Side-chain swaps in a nanobody against desumoylating isopeptidase 1

The target is desumoylating isopeptidase 1: MEPPNLYPVKLYVYDLSKGLARRLSPIMLGKQLEGIWHTSIVVHKDEFFFGSGGISSCPPGGTLLGPPDSVVDVGSTEVTEEIFLEYLSSLGESLFRGEAYNLFEHNCNTFSNEVAQFLTGRKIPSYITDLPSEVLSTPFGQALRPLLDSIQIQPPGGNAVGRPNGQS

The starting nanobody, numbered sequentially along the chain: EVQLVESGGGLVQPGGSLRLSCAASGFTFSLYFESWVRQAPGKGLEWVSYIASPGDDKNYADSVKGRFTISRDNSKNTLYLQMNSLRAEDTASYYCARRDFFSPEFSVWGQGTLVTVSS

Co-folded model of the target and the binder:
């Protein structure tokens, strides 16, 4: 049994490209990538993630992307569910409002990294957070950036976190 | 105009079958990942299946694996979901949705088609 009040923290990792990045990146970018990463934090029996609709939650493995491709242990936390949800509410009304979402500079992995540090003092694996700079270091990535920054996104599902339902 | 339109929903008895269709228009259908997502009454959205492009890479939620089959016909710009051995818990509105390989979010959704499974 864990010491009293320790809660495991996991990182769910998804390859958005479902293998395409590994196969095509040498040709398209001139640089080998292993995936296009999306991540979420699993703690207190829920999965938490950030997107253009803000901070959302679902049951673990219940995202609209299907199951995670891998799971990373990020450590344990003494932060209770009540305190954690208050923390997320604060983030959702400040740094992680949905309108602040950006595929390259302020995305789901930015969120997971911030939350992991708050909960456990640890960062998420750097190969995930380094991905935007690796893409943008290539001419193809630079050419695509203006188009990708302008994409209009509809809500992906999940339950809103950080703003109670029906509030703005 | 980019559009997805679902059809084929209806009332069916437990153990029955339905085939859902999703007609796509206004974009190059073969270049995108397509998914079926469902929402039971009073519940949140639940991922059912995806089919990735270009090949036939596909996957299913554990709750439907072995009973549902996703497929696509690129010459008709149509996505399908064959649902067999239907159960009461499959009752939901079923949506098709388009996703780019670099974004975790869906850019285009249909309006949904209702499937009701009851005796």
């Amino acid at each position: 049994m864990e010491p009293p009040n320790l809660y495991p923290v996991k990182l769910y990792v998804y390859d958005l490209s479902k293998g395409l990045a590994r196969r095509l990146s040498p040709i398209m970018l001139g640089k080998q990538l292993e995936g296009i990463w999306h991540t979420s934090i699993v703690v207190h029996k829920d999965e938490f993630f950030f997107g253009s609709g803000g901070i959302s939650s679902c049951p673990p493995g219940g995202t609209l992307l299907g199951p995670p491709d891998s799971v990373v242990d990020v450590g344990s936390t003494e932060v209770t569910e009540e305190i954690f949800l208050e923390y997320l509410s604060s983030l959702g009304e400040s740094l992680f409002r949905g309108e602040a979402y950006n595929l390259f500079e302020h995305n789901c992995n930015t969120f997971s990294n911030e939350v992991a540090q708050f909960l456990t003092g640890r960062k998420i694996p750097s190969y995930i957070t380094d991905l935007p700079s690796e893409v943008l270091s290539t001419p193809f990535g630079q050419a695509l950036r203006p188009l990708l920054d302008s994409i209009q996104i509809q809500p992906p599902g999940g339950n809103a976190v950080g703003r109670p339902n029906g509030q703005s | 105009e980019v559009q997805l339109v679902e059809s084929g929903g209806g009332l069916v008895q437990p153990g029955g079958s339905l085939r859902l269709s999703c007609a796509a228009s206004g974009f190059t259908f073969s270049l995108y990942f397509e998914s079926w997502v469902r929402q039971a009454p009073g519940k949140g959205l639940e991922w059912v299946s995806y089919i990735a492009s270009p090949g036939d890479d596909k996957n299913y939620a554990d709750s439907v694996k072995g009973r549902f089959t996703i497929s696509r016909d690129n010459s008709k710009n149509t996505l399908y979901l064959q649902m067999n051995s239907l159960r009461a818990e499959d009752t939901a509105s079923y949506y098709c949705a388009r996703r780019d390989f670099f974004s975790p979010e869906f850019s285009v959704w249909g309006q949904g088609t209702l499937v009701t499974v009851s005796s």

All structures and binding changes here come from computer prediction, not from measurement.

The first candidate is Phe102→Tyr/Glu105→Asp, both in CDR3, and the predicted consequence for complex formation is a large loss, with no reliable docking. Phe102 sits against the target's Leu103, Leu148 and Ile151, while Glu105 hydrogen-bonds to target Ser52. A hydroxyl may be unwelcome in that greasy patch, or the shorter Asp may not reach the serine. The starting design remains the template, meaning the best design so far.

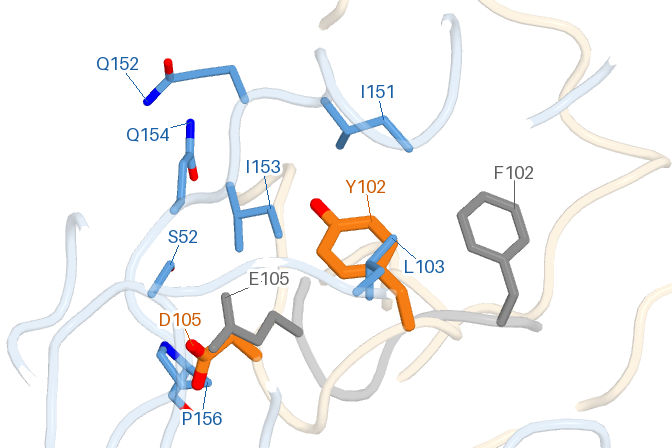
Phe102→Tyr/Glu105→Asp laid onto the template's pose near target Ser52, Leu103 and Ile151, with old side chains gray, new ones orange and target residues blue. The close-ups each come from a single predicted structure, whose polar contacts are dashed; the discussion ignores those that don't recur across predictions.

Swap in Phe101→Ile and the binder is expected to bind about like the template. This CDR3 residue still touches target Ser17 and adds Ile36, but gives up its backbone hydrogen bond to Ser17. Next door, binder Phe102 trades target Leu103 for Ile36. The gains and losses seem to cancel, and the swap is not kept.

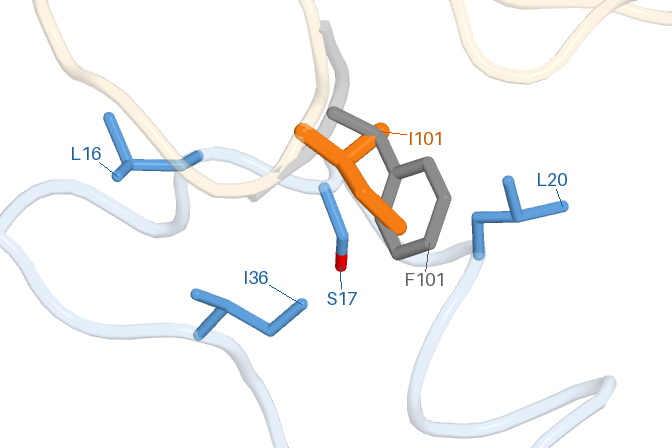
Phe101→Ile beside target Ser17 and Ile36.

In this binder, Tyr50→Phe/Phe102→His sharply reduces predicted binding, leaving no dependable pose. Tyr50 in CDR2 lies against target Lys18 and loses only its hydroxyl. Histidine at 102 puts a smaller, polar ring among the target's leucines, which looks costlier, though the pair can't be separated.

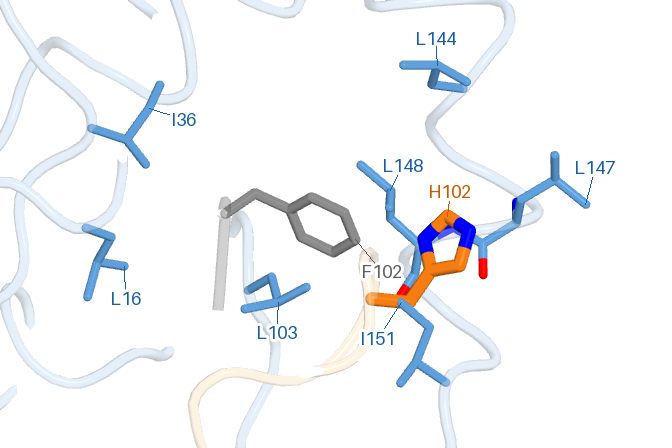
Phe102→His overlaid on the template's pose near target Leu103, Leu148 and Ile151.

What Asp57→Tyr/Arg99→Ile does to modelled binding is weaken it severely, and no convincing complex forms. Asp57 in CDR2 only grazes target Lys18. Arg99 in CDR3 hydrogen-bonds to the backbone of target Leu16 and rests against Leu16 and Leu65. An isoleucine side chain can't supply that bond, although losing the acid at 57 may matter too.

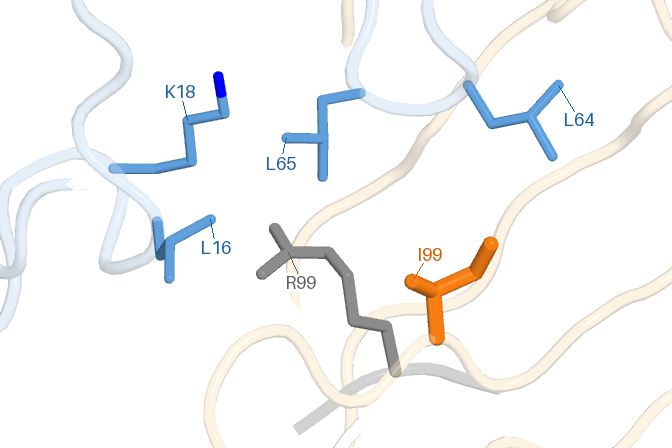
Arg99→Ile overlaid on the template's pose near target Leu16 and Leu65.

The Ser103→His variant is predicted to engage the target more strongly than the template does. The little CDR3 serine hardly reaches target Leu16, whereas histidine nestles against target Leu103, Ile151 and Ile153. Its ring probably covers hydrophobic surface that serine leaves unused. This candidate becomes the template.

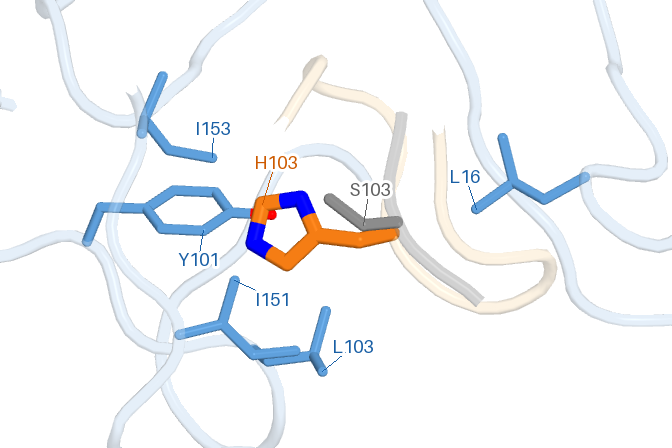
Ser103→His with target Leu16, Leu103, Ile151 and Ile153.

With Phe101→Lys/His103→Ile, the binder is expected to hold the target far less firmly, and its placement becomes uncertain. Lysine brings a charge to the position touching target Ser17. Isoleucine at 103 sounds suitable for the target's Leu103, Ile151 and Ile153, but a branched chain may not fit where a flat ring does. Either could be responsible.

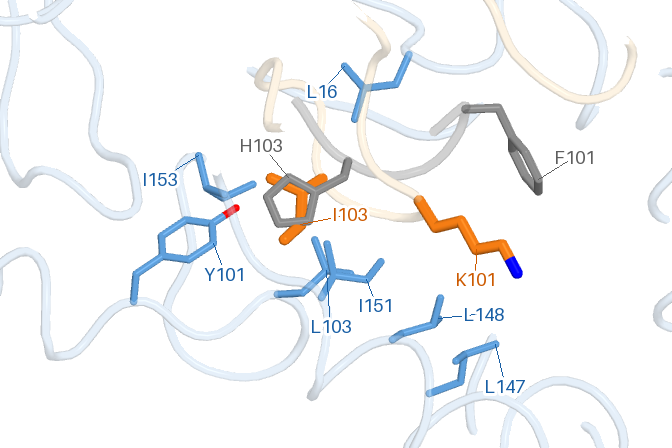
Phe101→Lys/His103→Ile overlaid on the template's pose near target Leu103, Ile151 and Ile153.

For Arg99→Lys/Pro104→Tyr, the computed consequence is a major loss, without a trustworthy pose. Lysine keeps the charge but may not reproduce arginine's hydrogen bond to the target's Leu16 backbone. Pro104 in CDR3 tucks against target Leu16 and His38, and tyrosine both adds bulk there and removes a restraint on the loop.

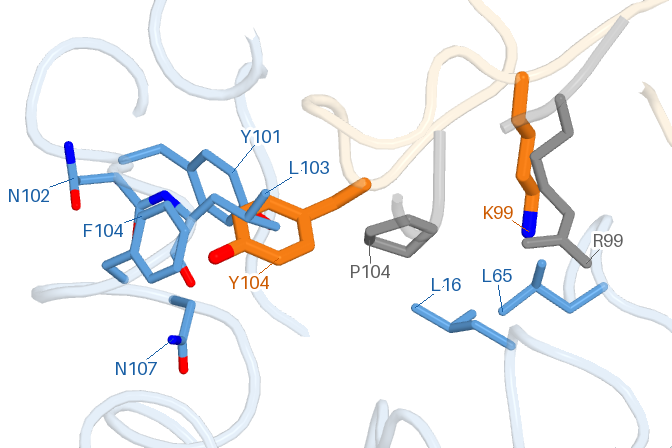
Arg99→Lys/Pro104→Tyr overlaid on the template's pose near target Leu16 and Leu65.

Put in Arg99→Phe/His103→Ile and you get a much weaker predicted binder that fails to dock consistently. Phenylalanine has no side-chain donor for the target's Leu16 backbone, and the ring against target Ile151 and Ile153 is gone again. Both positions have featured in earlier losing pairs, so neither can take the blame alone.

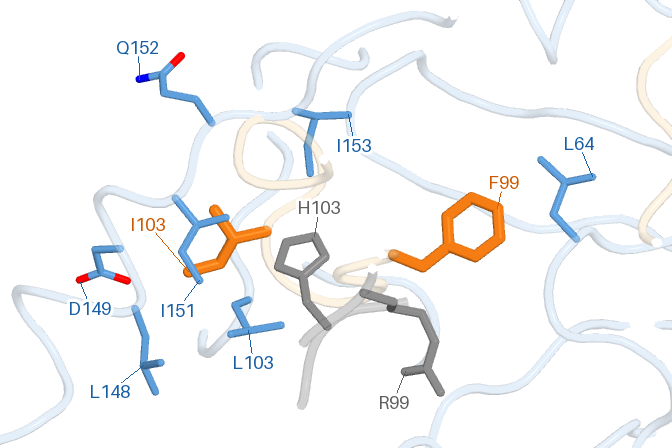
Arg99→Phe/His103→Ile overlaid on the template's pose near target Leu64, Ile151 and Ile153.

Here Phe102→Asn/Phe106→Trp greatly reduces expected binding, with no credible arrangement of the complex. In this template Phe102 leans on target Leu148, and Phe106, also in CDR3, on target Leu64. Asparagine strips away hydrophobic surface, while tryptophan may be too big. Every more polar replacement at 102 has now lost, though always alongside another swap.

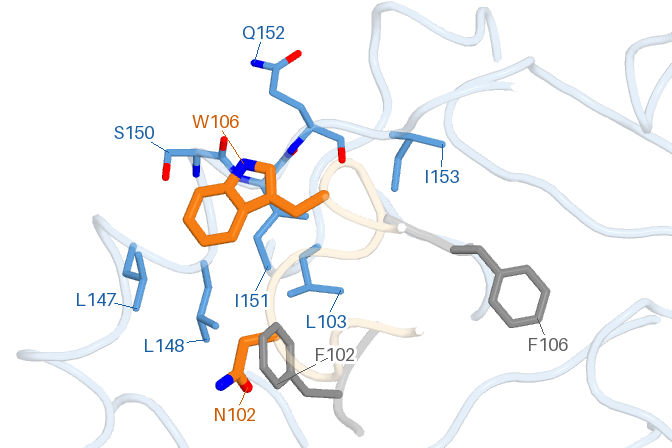
Phe102→Asn/Phe106→Trp overlaid on the template's pose near target Leu147, Leu148 and Ile151.

The predicted effect of Asp100→Asn/Ser107→Met is to weaken binding drastically, leaving the docking unresolved. Both CDR3 residues merely brush the target, Asp100 at Ile151 and Ser107 at Ile151, Gln152 and Gln154. Such light contacts don't explain the drop, so a change in loop shape is only a guess.

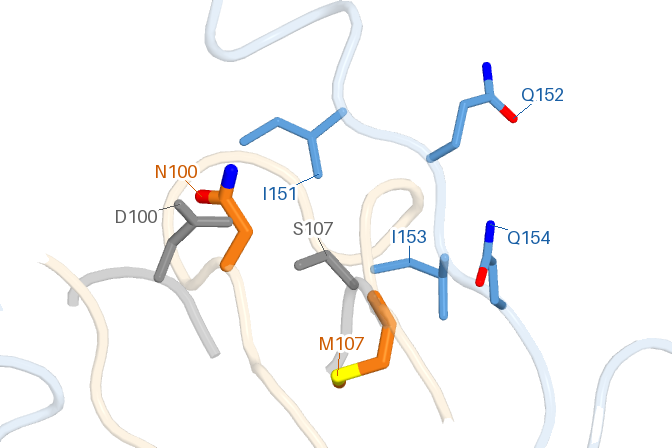
Asp100→Asn/Ser107→Met overlaid on the template's pose near target Ile151, Gln152 and Gln154.

The Asp57→Lys variant engages the target far less strongly than the template in the model, and finds no reliable pose. Asp57 is only at the edge of target Lys18, but reversing its charge puts positive near positive. Losing a favorable attraction would fit this result and the earlier pair containing Asp57→Tyr.

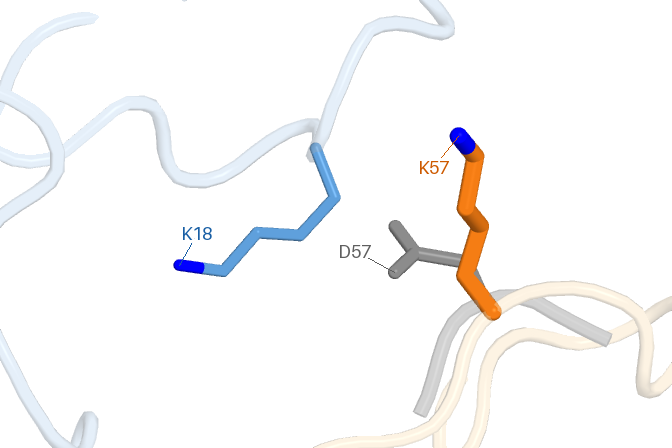
Asp57→Lys overlaid on the template's pose beside target Lys18.

With Ala52→Leu/Phe101→Ile, the binder is predicted to hold the target more firmly. Ala52 in CDR2 has no lasting contact, while leucine reaches the target's helical Leu20. Ile101 keeps target Ser17 and adds Leu20 and Ile36, and binder Asp57 gains a salt bridge to target Arg23. Ile101 alone was neutral, which hints that Leu52 matters, but that was on a different template. Both swaps are carried forward.

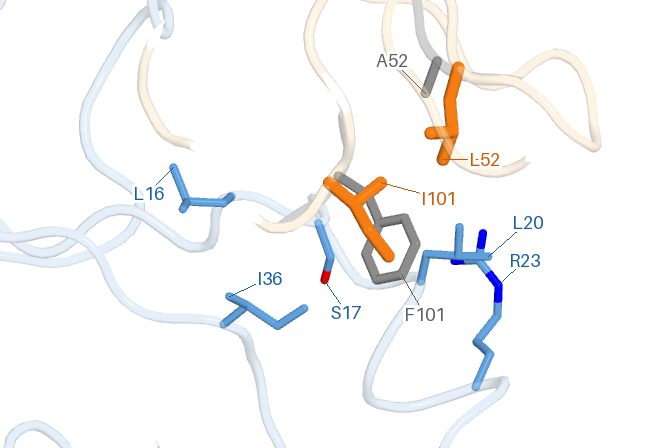
Ala52→Leu/Phe101→Ile with target Ser17, Leu20, Arg23 and Ile36.

Pro54→Thr/Pro104→Asp comes out as a heavy predicted loss, with no settled binding position. Pro54 in CDR2 skims target Leu20, and Pro104 fits against target Leu16 and His38. Removing both prolines could loosen their loops, and aspartate also sets a charge beside a leucine.

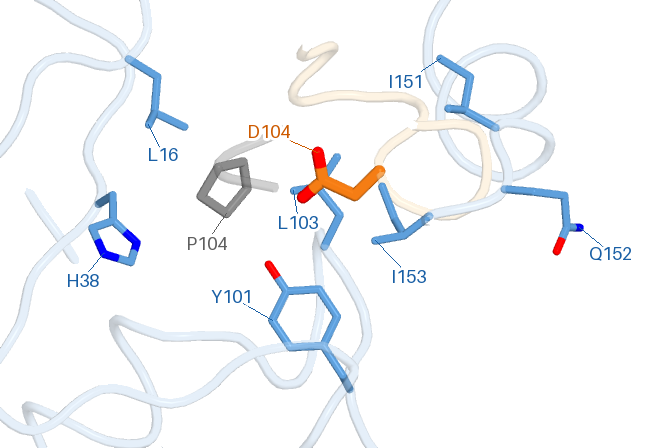
Pro104→Asp overlaid on the template's pose near target Leu16 and His38.

Swap in Asp100→Thr and the modelled binder ends up much weaker. Aspartate's faint contacts with target Leu148 and Ile151 disappear, the pose shifts, and binder framework residue Trp109 lets go of target Gln154. Since Asp100 itself touches so little, it may work by supporting CDR3's shape, which would also fit the loss with the Asp100→Asn pair.

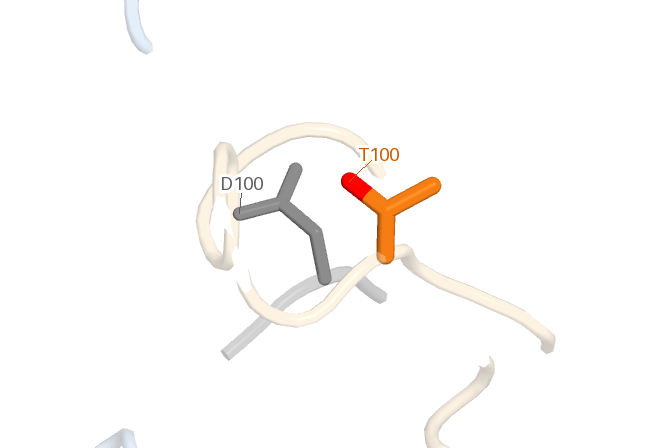
Asp100→Thr, with the old binder laid onto the new pose and no target residue close enough to draw.

In this binder, Phe33→Ile/Glu34→Asp boosts predicted binding. In CDR1, Phe33 touches target Leu16, Ser17 and Lys18, whereas isoleucine keeps only Lys18. Neither acid at 34 has a steady target contact, and the salt bridge from binder Asp57 to target Arg23 disappears. The contacts don't account for the gain, though smaller side chains might ease crowding. The pair joins the template.

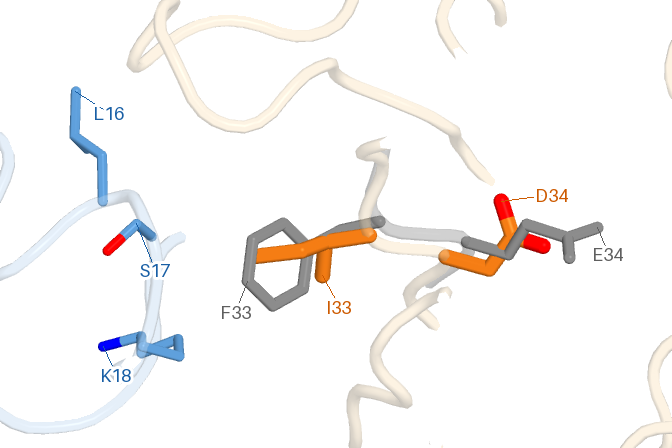
Phe33→Ile/Glu34→Asp beside target Leu16, Ser17 and Lys18.

What Ser53→Gly/Pro104→Tyr does to computed binding is weaken it. Glycine drops CDR2 Ser53's marginal contact with target Leu20. Tyr104 keeps target His38 and exchanges Leu16 for Phe49 and Leu65. The Asp57 salt bridge returns, but binder Leu31 loses target Met28. So tyrosine can be accommodated here, yet the extra contacts apparently don't make up for what the pair removes, and neither swap is kept.

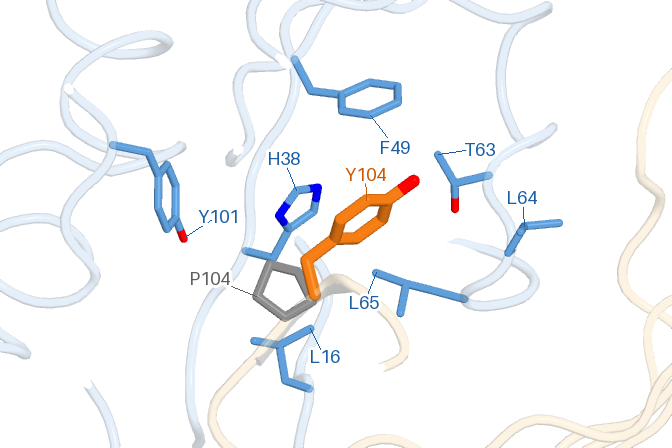
Pro104→Tyr with target Leu16, His38, Phe49 and Leu65.

The best design overall carries Phe33→Ile/Glu34→Asp/Ala52→Leu/Phe101→Ile/Ser103→His. It has a confidently modelled interface and is predicted to bind far better than the start.

Its sequence is: EVQLVESGGGLVQPGGSLRLSCAASGFTFSLYIDSWVRQAPGKGLEWVSYILSPGDDKNYADSVKGRFTISRDNSKNTLYLQMNSLRAEDTASYYCARRDIFHPEFSVWGQGTLVTVSS

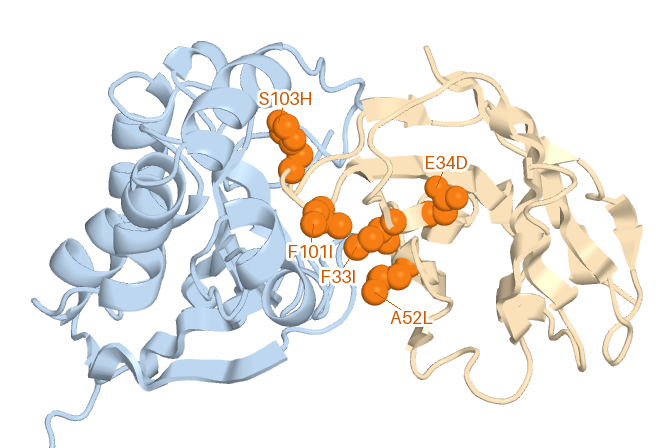
The whole final complex, with the target pale blue, the binder pale orange and side chains that differ from the start as orange spheres.

For this target, the predictions favor broad hydrophobic coverage, anchored by hydrogen bonds to exposed backbone. In CDR3, that means a nonpolar ring at 102 against the target's Ile36, Leu144 and Leu148, and histidine at 103, which fills the space by the target's Leu103, Ile151 and Ile153 and finally also hydrogen-bonds to the Leu148 backbone. Long polar side chains provide anchors, Arg99 to target Leu16 and Glu105 to target Ser52. Compact Pro104 suits the spot by target Leu16 and His38.

Around that core, the predictions favor aliphatic residues: Leu52 on target Leu20, Ile101 on target Ile36, and Ile33 on target Lys18, accompanied by Asp34. Binder Val37, Leu45, Trp47, Phe106 and Trp109 surround target Leu64, while binder Phe29 and Leu31 cover target helices. Those roles rest mainly on modelled contacts.

The clearest things to avoid, each shown by a lone swap, are lysine at 57 and threonine at 100, so keep both aspartates despite their light contacts. Polar residues at 102, isoleucine at 103 and replacements for Arg99 or Pro104 also go with weaker predicted binding, but that evidence comes entirely from paired swaps.